Researcher: The target is an EfeO-type cupredoxin-like domain-containing protein from Hydrogenophaga: MGSALGLAQADGMPTYRLTAREGRFEPAELVVPKGLKFRLEITNAGPDPVEFESLELRKEKVLAPGVTSSLVFRPLDAGRYRFFDDFHQTTGQGAIVAR

The starting nanobody, numbered sequentially, is: QVQLQESGGGLVQAGGSLRLSCVASGRLSDSNYLVWFRQAPGKERKFVAAIRGGRIFYAESVKGRFTISRDNAKNTVHLQMNSLKPEDTAVYYCHSKERGRLEDYWGKGTQVTVSS

Backbone model:
């Protein structure tokens, strides 16, 4: 329920959204379908820079205030793939859950 | 492994300037973030400024007053702090995280006290 809210873009790739606000990611757990390539749109809604970083997925992006950026991910096996914001280490934690 | 040591803190009157330095043991590549955080008594540690390669980021509260810079030859990052305010009083920490690694590195901090 609600976990597969990716909307297809014009290129047919499902797109999921993540917002950084007040040193936290919303949602903290983002559910995606396993086995499908997908796009993640990340928006920094706060006044300071934030980082999206996942060591397991080898992705990193720093976003200035108000910026939305896009990352494309390979199809994932079922599992939990952590991400974090190094600039807000206590609160800026999350995961992509593929299932 | 990288070890970080901050210096340059002290007591200064409002409106004054200080220059902090963070020296790294071992080599830092252009892909490492070098980040200044600060922590006031009883408050959470807060982001101040970061540099990686040619990209520089500032917290809104210090923009225009603080300048971060990096001297790769000396393995050193500087924070020039101008127009200091009592609100800038904090322990300033240097932080580095190597891209693609779990381990992060912190200095022990240097105290900055701004009196009015």
């Amino acid at each position: 329920m609600g976990s597969a809210l990716g909307l297809a873009q014009a290129d047919g790739m499902p797109t999921y959204r993540l917002t950084a606000r007040e040193g936290r990611f919303e949602p903290a757990e983002l559910v995606v379908p396993k086995g499908l390539k997908f796009r993640l749109e990340i928006t920094n809604a706060g006044p300071d820079p934030v980082e999206f970083e996942s060591l397991e997925l080898r992705k990193e992006k720093v976003l200035a205030p108000g910026v939305t950026s896009s990352l494309v991910f390979r199809p994932l096996d079922a599992g939990r793939y952590r991400f974090f914001d190094d600039f807000h280490q206590t609160t800026g934690q999350g995961a992509i859950v593929a299932r | 492994q990288v070890q970080l040591q901050e210096s340059g803190g002290g007591l200064v009157q409002a409106g004054g300037s200080l220059r902090l330095s963070c020296v790294a043991s071992g080599r830092l590549s252009d892909s490492n973030y070098l980040v200044w955080f600060r922590q006031a008594p009883g408050k959470e540690r807060k982001f101040v400024a970061a540099i990686r390669g040619g990209r520089i980021f500032y917290a809104e509260s210090v923009k225009g007053r603080f300048t971060i810079s990096r001297d790769n030859a000396k393995n050193t990052v500087h924070l020039q702090m101008n127009s200091l305010k009592p609100e800038d009083t904090a322990v300033y920490y240097c932080h580095s995280k190597e891209r693609g690694r779990l381990e992060d590195y912190w200095g022990k901090g240097t105290q900055v006290t701004v009196s009015s």

Modeller: All structures and binding effects here are computed, not measured.

Researcher: Binder Val35 grazes target Phe87, Arg99 forms a salt bridge with target Glu60, and Leu102 rests against target Leu55. Is binding preserved, improved or reduced following Val35→Met, Arg99→Gln and Leu102→Gly?

Modeller: Greatly reduced, in the prediction. No reliable pose emerges to show which replacement is responsible. The starting nanobody remains the working design.

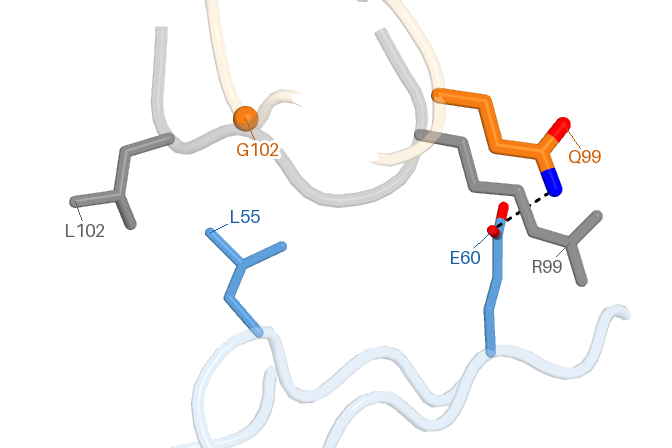
Arg99→Gln and Leu102→Gly near target Leu55 and Glu60, with old side chains gray, new ones orange and target residues blue. Each close-up shows one of several predicted models, with close polar atoms joined by dashes; the description keeps to bonds found in a majority of the models.

Researcher: Binder Tyr33 hydrogen-bonds to target Glu60 and touches target Val62 and Phe87. Summarise the consequence of Tyr33→Arg.

Modeller: Enhanced predicted binding, so it enters the working design. Arg33 forms salt bridges with target Glu51, Glu53, Glu60 and Asp86. Its broad, positively charged tip probably suits this acidic cluster.

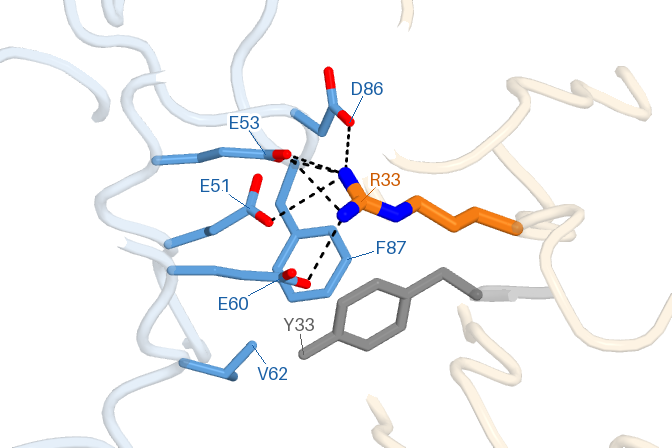
Tyr33→Arg among target Glu51, Glu53, Glu60 and Asp86.

Researcher: Binder Phe57 lies against target Pro49 and Val62. Would Phe57→Asn give me a better binder?

Modeller: No, a worse one is predicted. Asn57 reaches only target Pro49, suggesting that a small polar side chain covers this hydrophobic patch poorly.

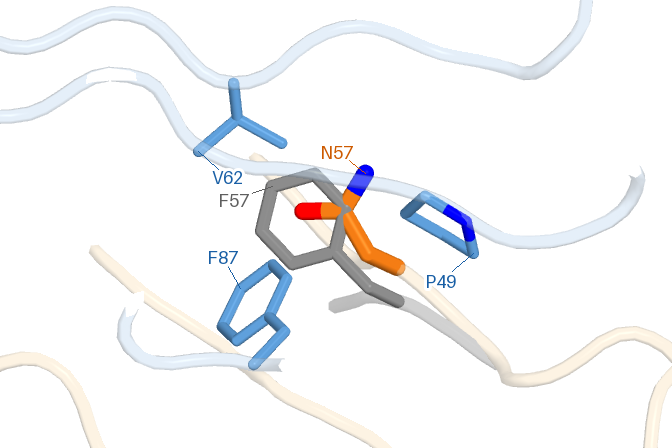
Phe57→Asn beside target Pro49, Val62 and Phe87.

Researcher: Binder Gly54 has no stable contact, Phe57 covers that patch, and Gly100 brushes target Glu53 and Leu55. Do Gly54→Glu, Phe57→Tyr and Gly100→Leu leave binding intact?

Modeller: Yes, and predicted binding improves, so all three carry forward. Glu54 finds no steady partner, and Tyr57 keeps the same contacts. Leu100 lies along target Arg58, Lys59 and Glu60, its backbone hydrogen-bonding to target Glu53. That added surface may help, though this candidate cannot separate the replacements.

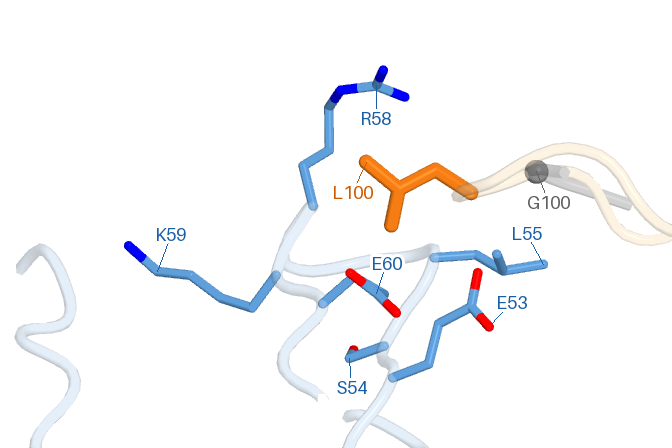
Gly100→Leu beside target Glu53, Arg58, Lys59 and Glu60.

Researcher: Binder Arg33 now pairs with target Glu51, Glu60 and Asp86 and touches target Phe87. How does binding fare following Arg33→His?

Modeller: It is predicted to fall sharply. The pose shifts, and His33 hydrogen-bonds to target Glu51 while still touching Phe87. Shorter and mostly neutral, histidine probably cannot hold several acids at once.

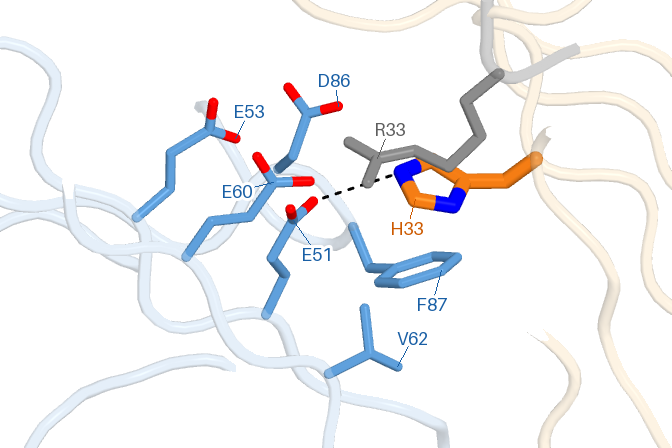
Arg33→His among target Glu51, Glu60, Asp86 and Phe87.

Researcher: Binder Arg33 holds those acids, Leu100 lines target residues 58 to 60, and Arg101 skims target Glu53 and Leu55. Summarise the effect of Arg33→Leu, Leu100→Gly and Arg101→Lys.

Modeller: Much weaker modelled binding. Leu33 touches target Asp86 and Phe87 without salt bridges, while Gly100 and Lys101 hardly reach the target. Lost charge pairing and lost packing may both contribute.

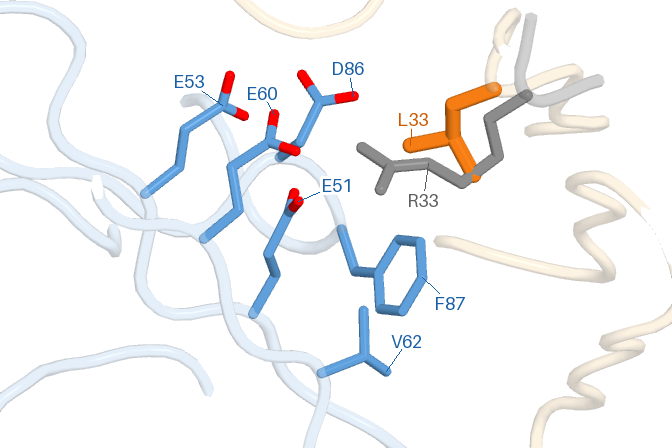
Arg33→Leu among target Glu51, Glu60, Asp86 and Phe87.

Researcher: Binder Arg52 forms a salt bridge with target Glu60. Would ordering Arg52→Asn give me a better binder?

Modeller: No, expect a worse one. Asn52 has no lasting target contact, although the missing bridge alone may not explain the decline.

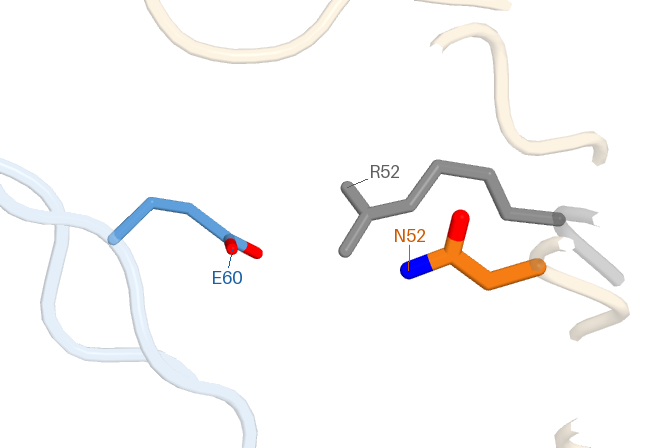
Arg52→Asn near target Glu60.

Researcher: Binder Ala59 grazes target Asp48 and Pro49, Arg99 pairs with target Glu60, and Leu102 meets target Leu55. Do Ala59→His, Arg99→Lys and Leu102→Phe leave binding intact?

Modeller: No, they severely impair predicted binding. His59 hydrogen-bonds to target Asp48 and Phe102 still meets target Leu55, but Lys99 scarcely reaches target Glu60. Binder Lys97 also loses its bridge to target Asp86. These losses may outweigh the new bond, with no single replacement clearly responsible.

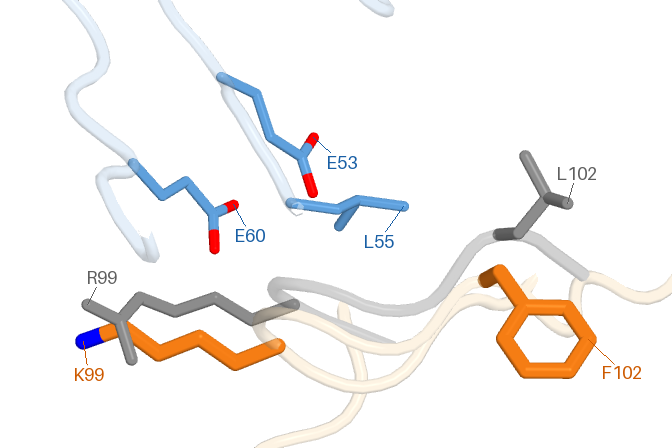
Arg99→Lys and Leu102→Phe near target Glu53, Leu55 and Glu60.

Researcher: Arg52→Asp reverses a binder charge paired with target Glu60. Is binding preserved, improved or reduced?

Modeller: Preserved, as modelled, even though Asp52 sits near the like-charged target Glu60. The bridge therefore seems dispensable, and the contacts do not explain why asparagine fares worse. The working design keeps Arg52.

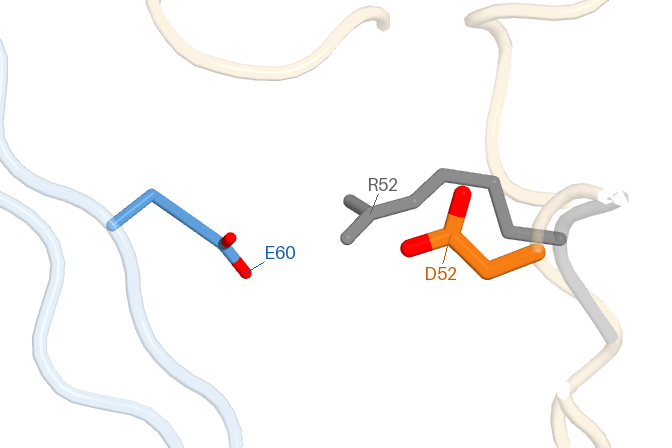
Arg52→Asp near target Glu60.

Researcher: Binder Arg33 engages the acidic cluster, Leu100 bonds through its backbone to target Glu53, and Leu102 touches target Leu55. Summarise the consequence of Arg33→Gly, Leu100→Thr and Leu102→Ile.

Modeller: Reduced computed binding. Gly33 and Thr100 lack stable contacts, while Ile102 stays against target Leu55. Binder Arg52 picks up bridges to target Glu51 and Asp86, perhaps cushioning the loss.

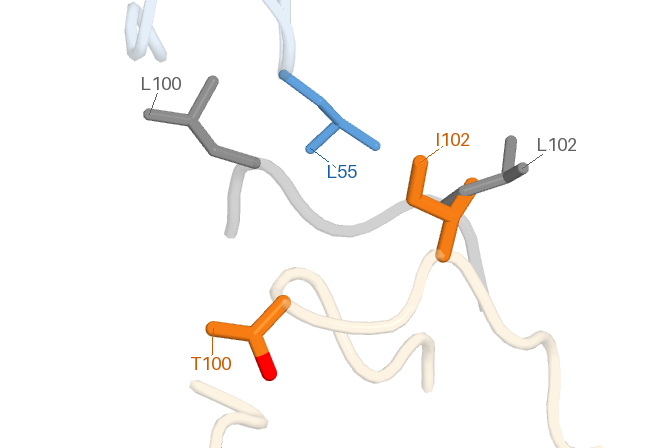
Leu100→Thr and Leu102→Ile near target Leu55, with the old binder overlaid on the new pose.

Researcher: Binder Ala59 only brushes target Asp48 and Pro49. Would Ala59→Trp give me a better binder?

Modeller: No, a far worse one is predicted. This candidate has no dependable pose, so the idea that tryptophan crowds that target loop is only an inference.

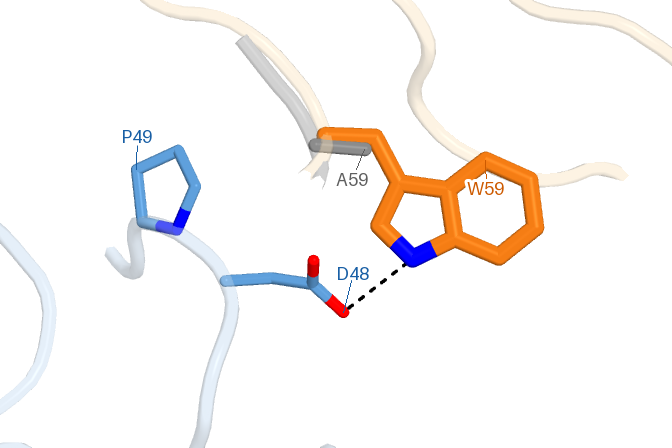
Ala59→Trp near target Asp48 and Pro49.

Researcher: Binder Lys97 bridges target Glu53 and Asp86, Arg101 skims target Glu53 and Leu55, and Leu102 rests on that leucine. Do Lys97→Phe, Arg101→Thr and Leu102→Phe leave binding intact?

Modeller: No, modelled binding drops steeply. In a shifted pose, Phe97 meets target Phe84 and Gln89, Phe102 meets target Arg82 and Phe84, and Thr101 has no steady partner. The aromatic contacts may be poor compensation for lysine's charge pairs, though the effects are entangled.

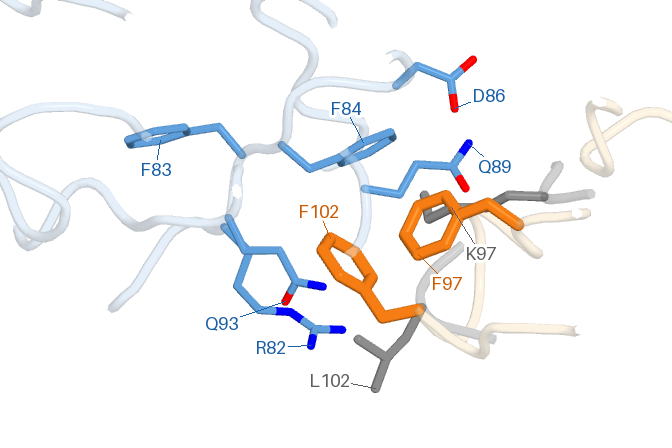
Lys97→Phe and Leu102→Phe near target Arg82, Phe84, Asp86 and Gln89, with the old binder overlaid on the new pose.

Researcher: Returning to binder Arg52 and its bridge to target Glu60, is binding preserved, improved or reduced following Arg52→His?

Modeller: Preserved, by prediction. His52 makes no stable target contact, again suggesting that this bridge is optional. Arg52 stays.

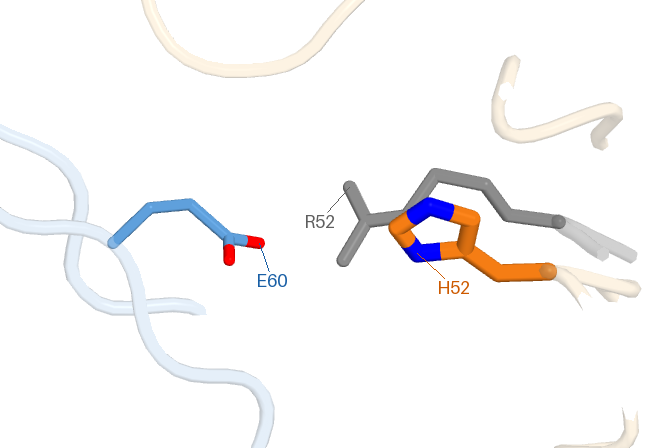
Arg52→His near target Glu60.

Researcher: Binder Arg33 contacts target Glu51, Glu60, Asp86 and Phe87. Summarise the effect of the reversion Arg33→Tyr.

Modeller: Greatly reduced predicted binding. The nanobody sits differently, with Tyr33 hydrogen-bonding to target Glu51 and touching target Val62 and Phe87. A neutral ring apparently cannot substitute for the salt bridges.

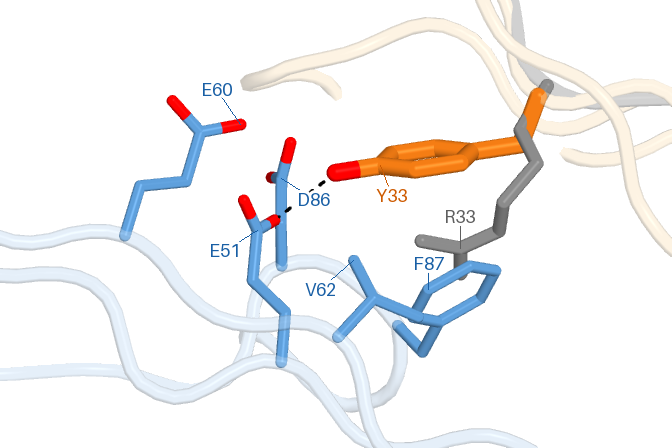
Arg33→Tyr near target Glu51, Val62 and Phe87, with the old binder overlaid on the new pose.

Researcher: Would Ala59→Asn, where the binder lightly touches target Asp48 and Pro49, improve on the working design?

Modeller: No, weaker binding is expected. Asn59 merely grazes target Asp48. Together with the tryptophan result, this suggests that the position prefers a small side chain.

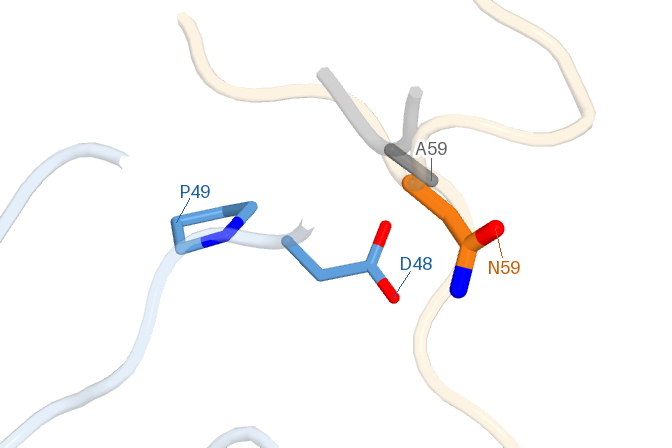
Ala59→Asn near target Asp48 and Pro49.

Researcher: Binder Arg33 pairs with the acids, Gly53 has no steady contact, and Leu102 meets target Leu55. Do Arg33→Tyr, Gly53→Ser and Leu102→Phe leave binding intact?

Modeller: No, they impair computed binding. Tyr33 lies against target Glu51, Asp86 and Phe87, Ser53 finds no partner, and Phe102 keeps target Leu55. Losing arginine probably hurts, perhaps partly offset by a new bridge from binder Arg99 to target Glu53.

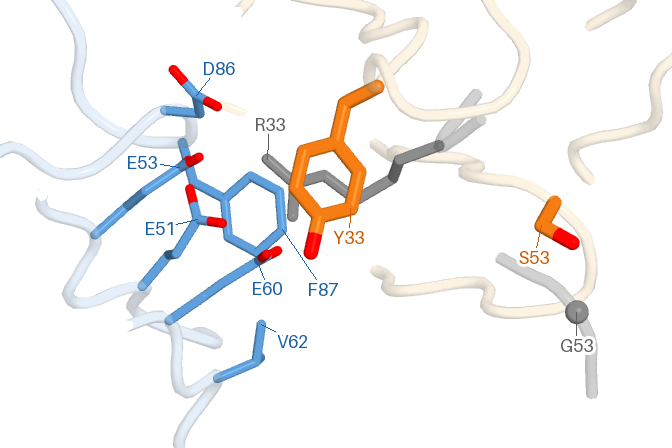
Arg33→Tyr and Gly53→Ser with target Glu51, Asp86 and Phe87.

Researcher: Binder Arg99 lies against target Glu60 in a salt bridge. Is binding preserved, improved or reduced following Arg99→His?

Modeller: Preserved, in the prediction. His99 touches and hydrogen-bonds to target Glu60, although binder Leu100 loses its backbone bond to target Glu53. A polar contact may suffice here. The working design keeps Arg99.

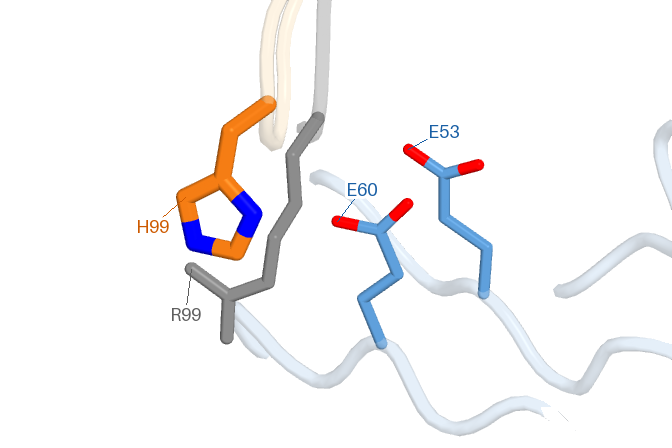
Arg99→His near target Glu53 and Glu60.

Researcher: Binder Asp104 has no stable target contact in the working design. Summarise the consequence of Asp104→Lys.

Modeller: Enhanced predicted binding, so it is kept. Lys104 takes over the bridge to target Asp86 from binder Lys97, which now touches target Phe84. Binder His95 gains a hydrogen bond to target Asp86, and binder Trp106 meets target Gln89. Swapping a negative charge for a positive one probably suits this acidic surface.

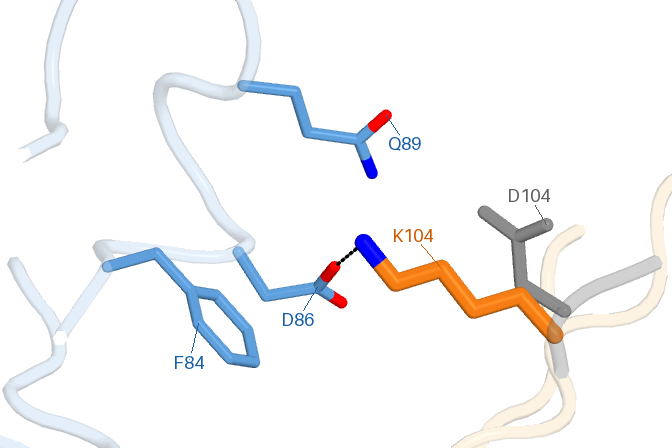
Asp104→Lys near target Phe84, Asp86 and Gln89.

Researcher: Which candidate is best overall?

Modeller: The one carrying Tyr33→Arg, Gly54→Glu, Phe57→Tyr, Gly100→Leu and Asp104→Lys. It is predicted to bind far better than the start, with moderate confidence in its interface: QVQLQESGGGLVQAGGSLRLSCVASGRLSDSNRLVWFRQAPGKERKFVAAIRGERIYYAESVKGRFTISRDNAKNTVHLQMNSLKPEDTAVYYCHSKERLRLEKYWGKGTQVTVSS

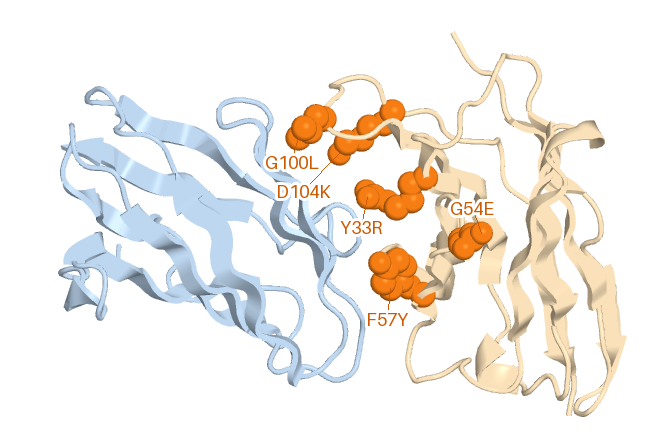
The final complex, with the target pale blue, the binder pale orange and side chains that differ from the start as orange spheres.

Researcher: What does this target want from a binder?

Modeller: The predictions favor positive charge facing target Glu51, Glu53, Glu60 and Asp86, especially binder Arg33, along with Lys104 and probably Lys97. Not every bridge seems essential, since binder position 99 tolerates histidine, and 52 accepts histidine or aspartate, though not asparagine.

They also favor hydrophobic cover. Binder Phe37, Phe47 and Ala50 surround target Phe87, an aromatic ring at binder position 57 spans target Pro49 and Val62, and binder Leu100 and Leu102 add packing, though neither leucine is varied alone. They argue against neutral residues at binder position 33, a small polar residue at 57, and enlarging Ala59.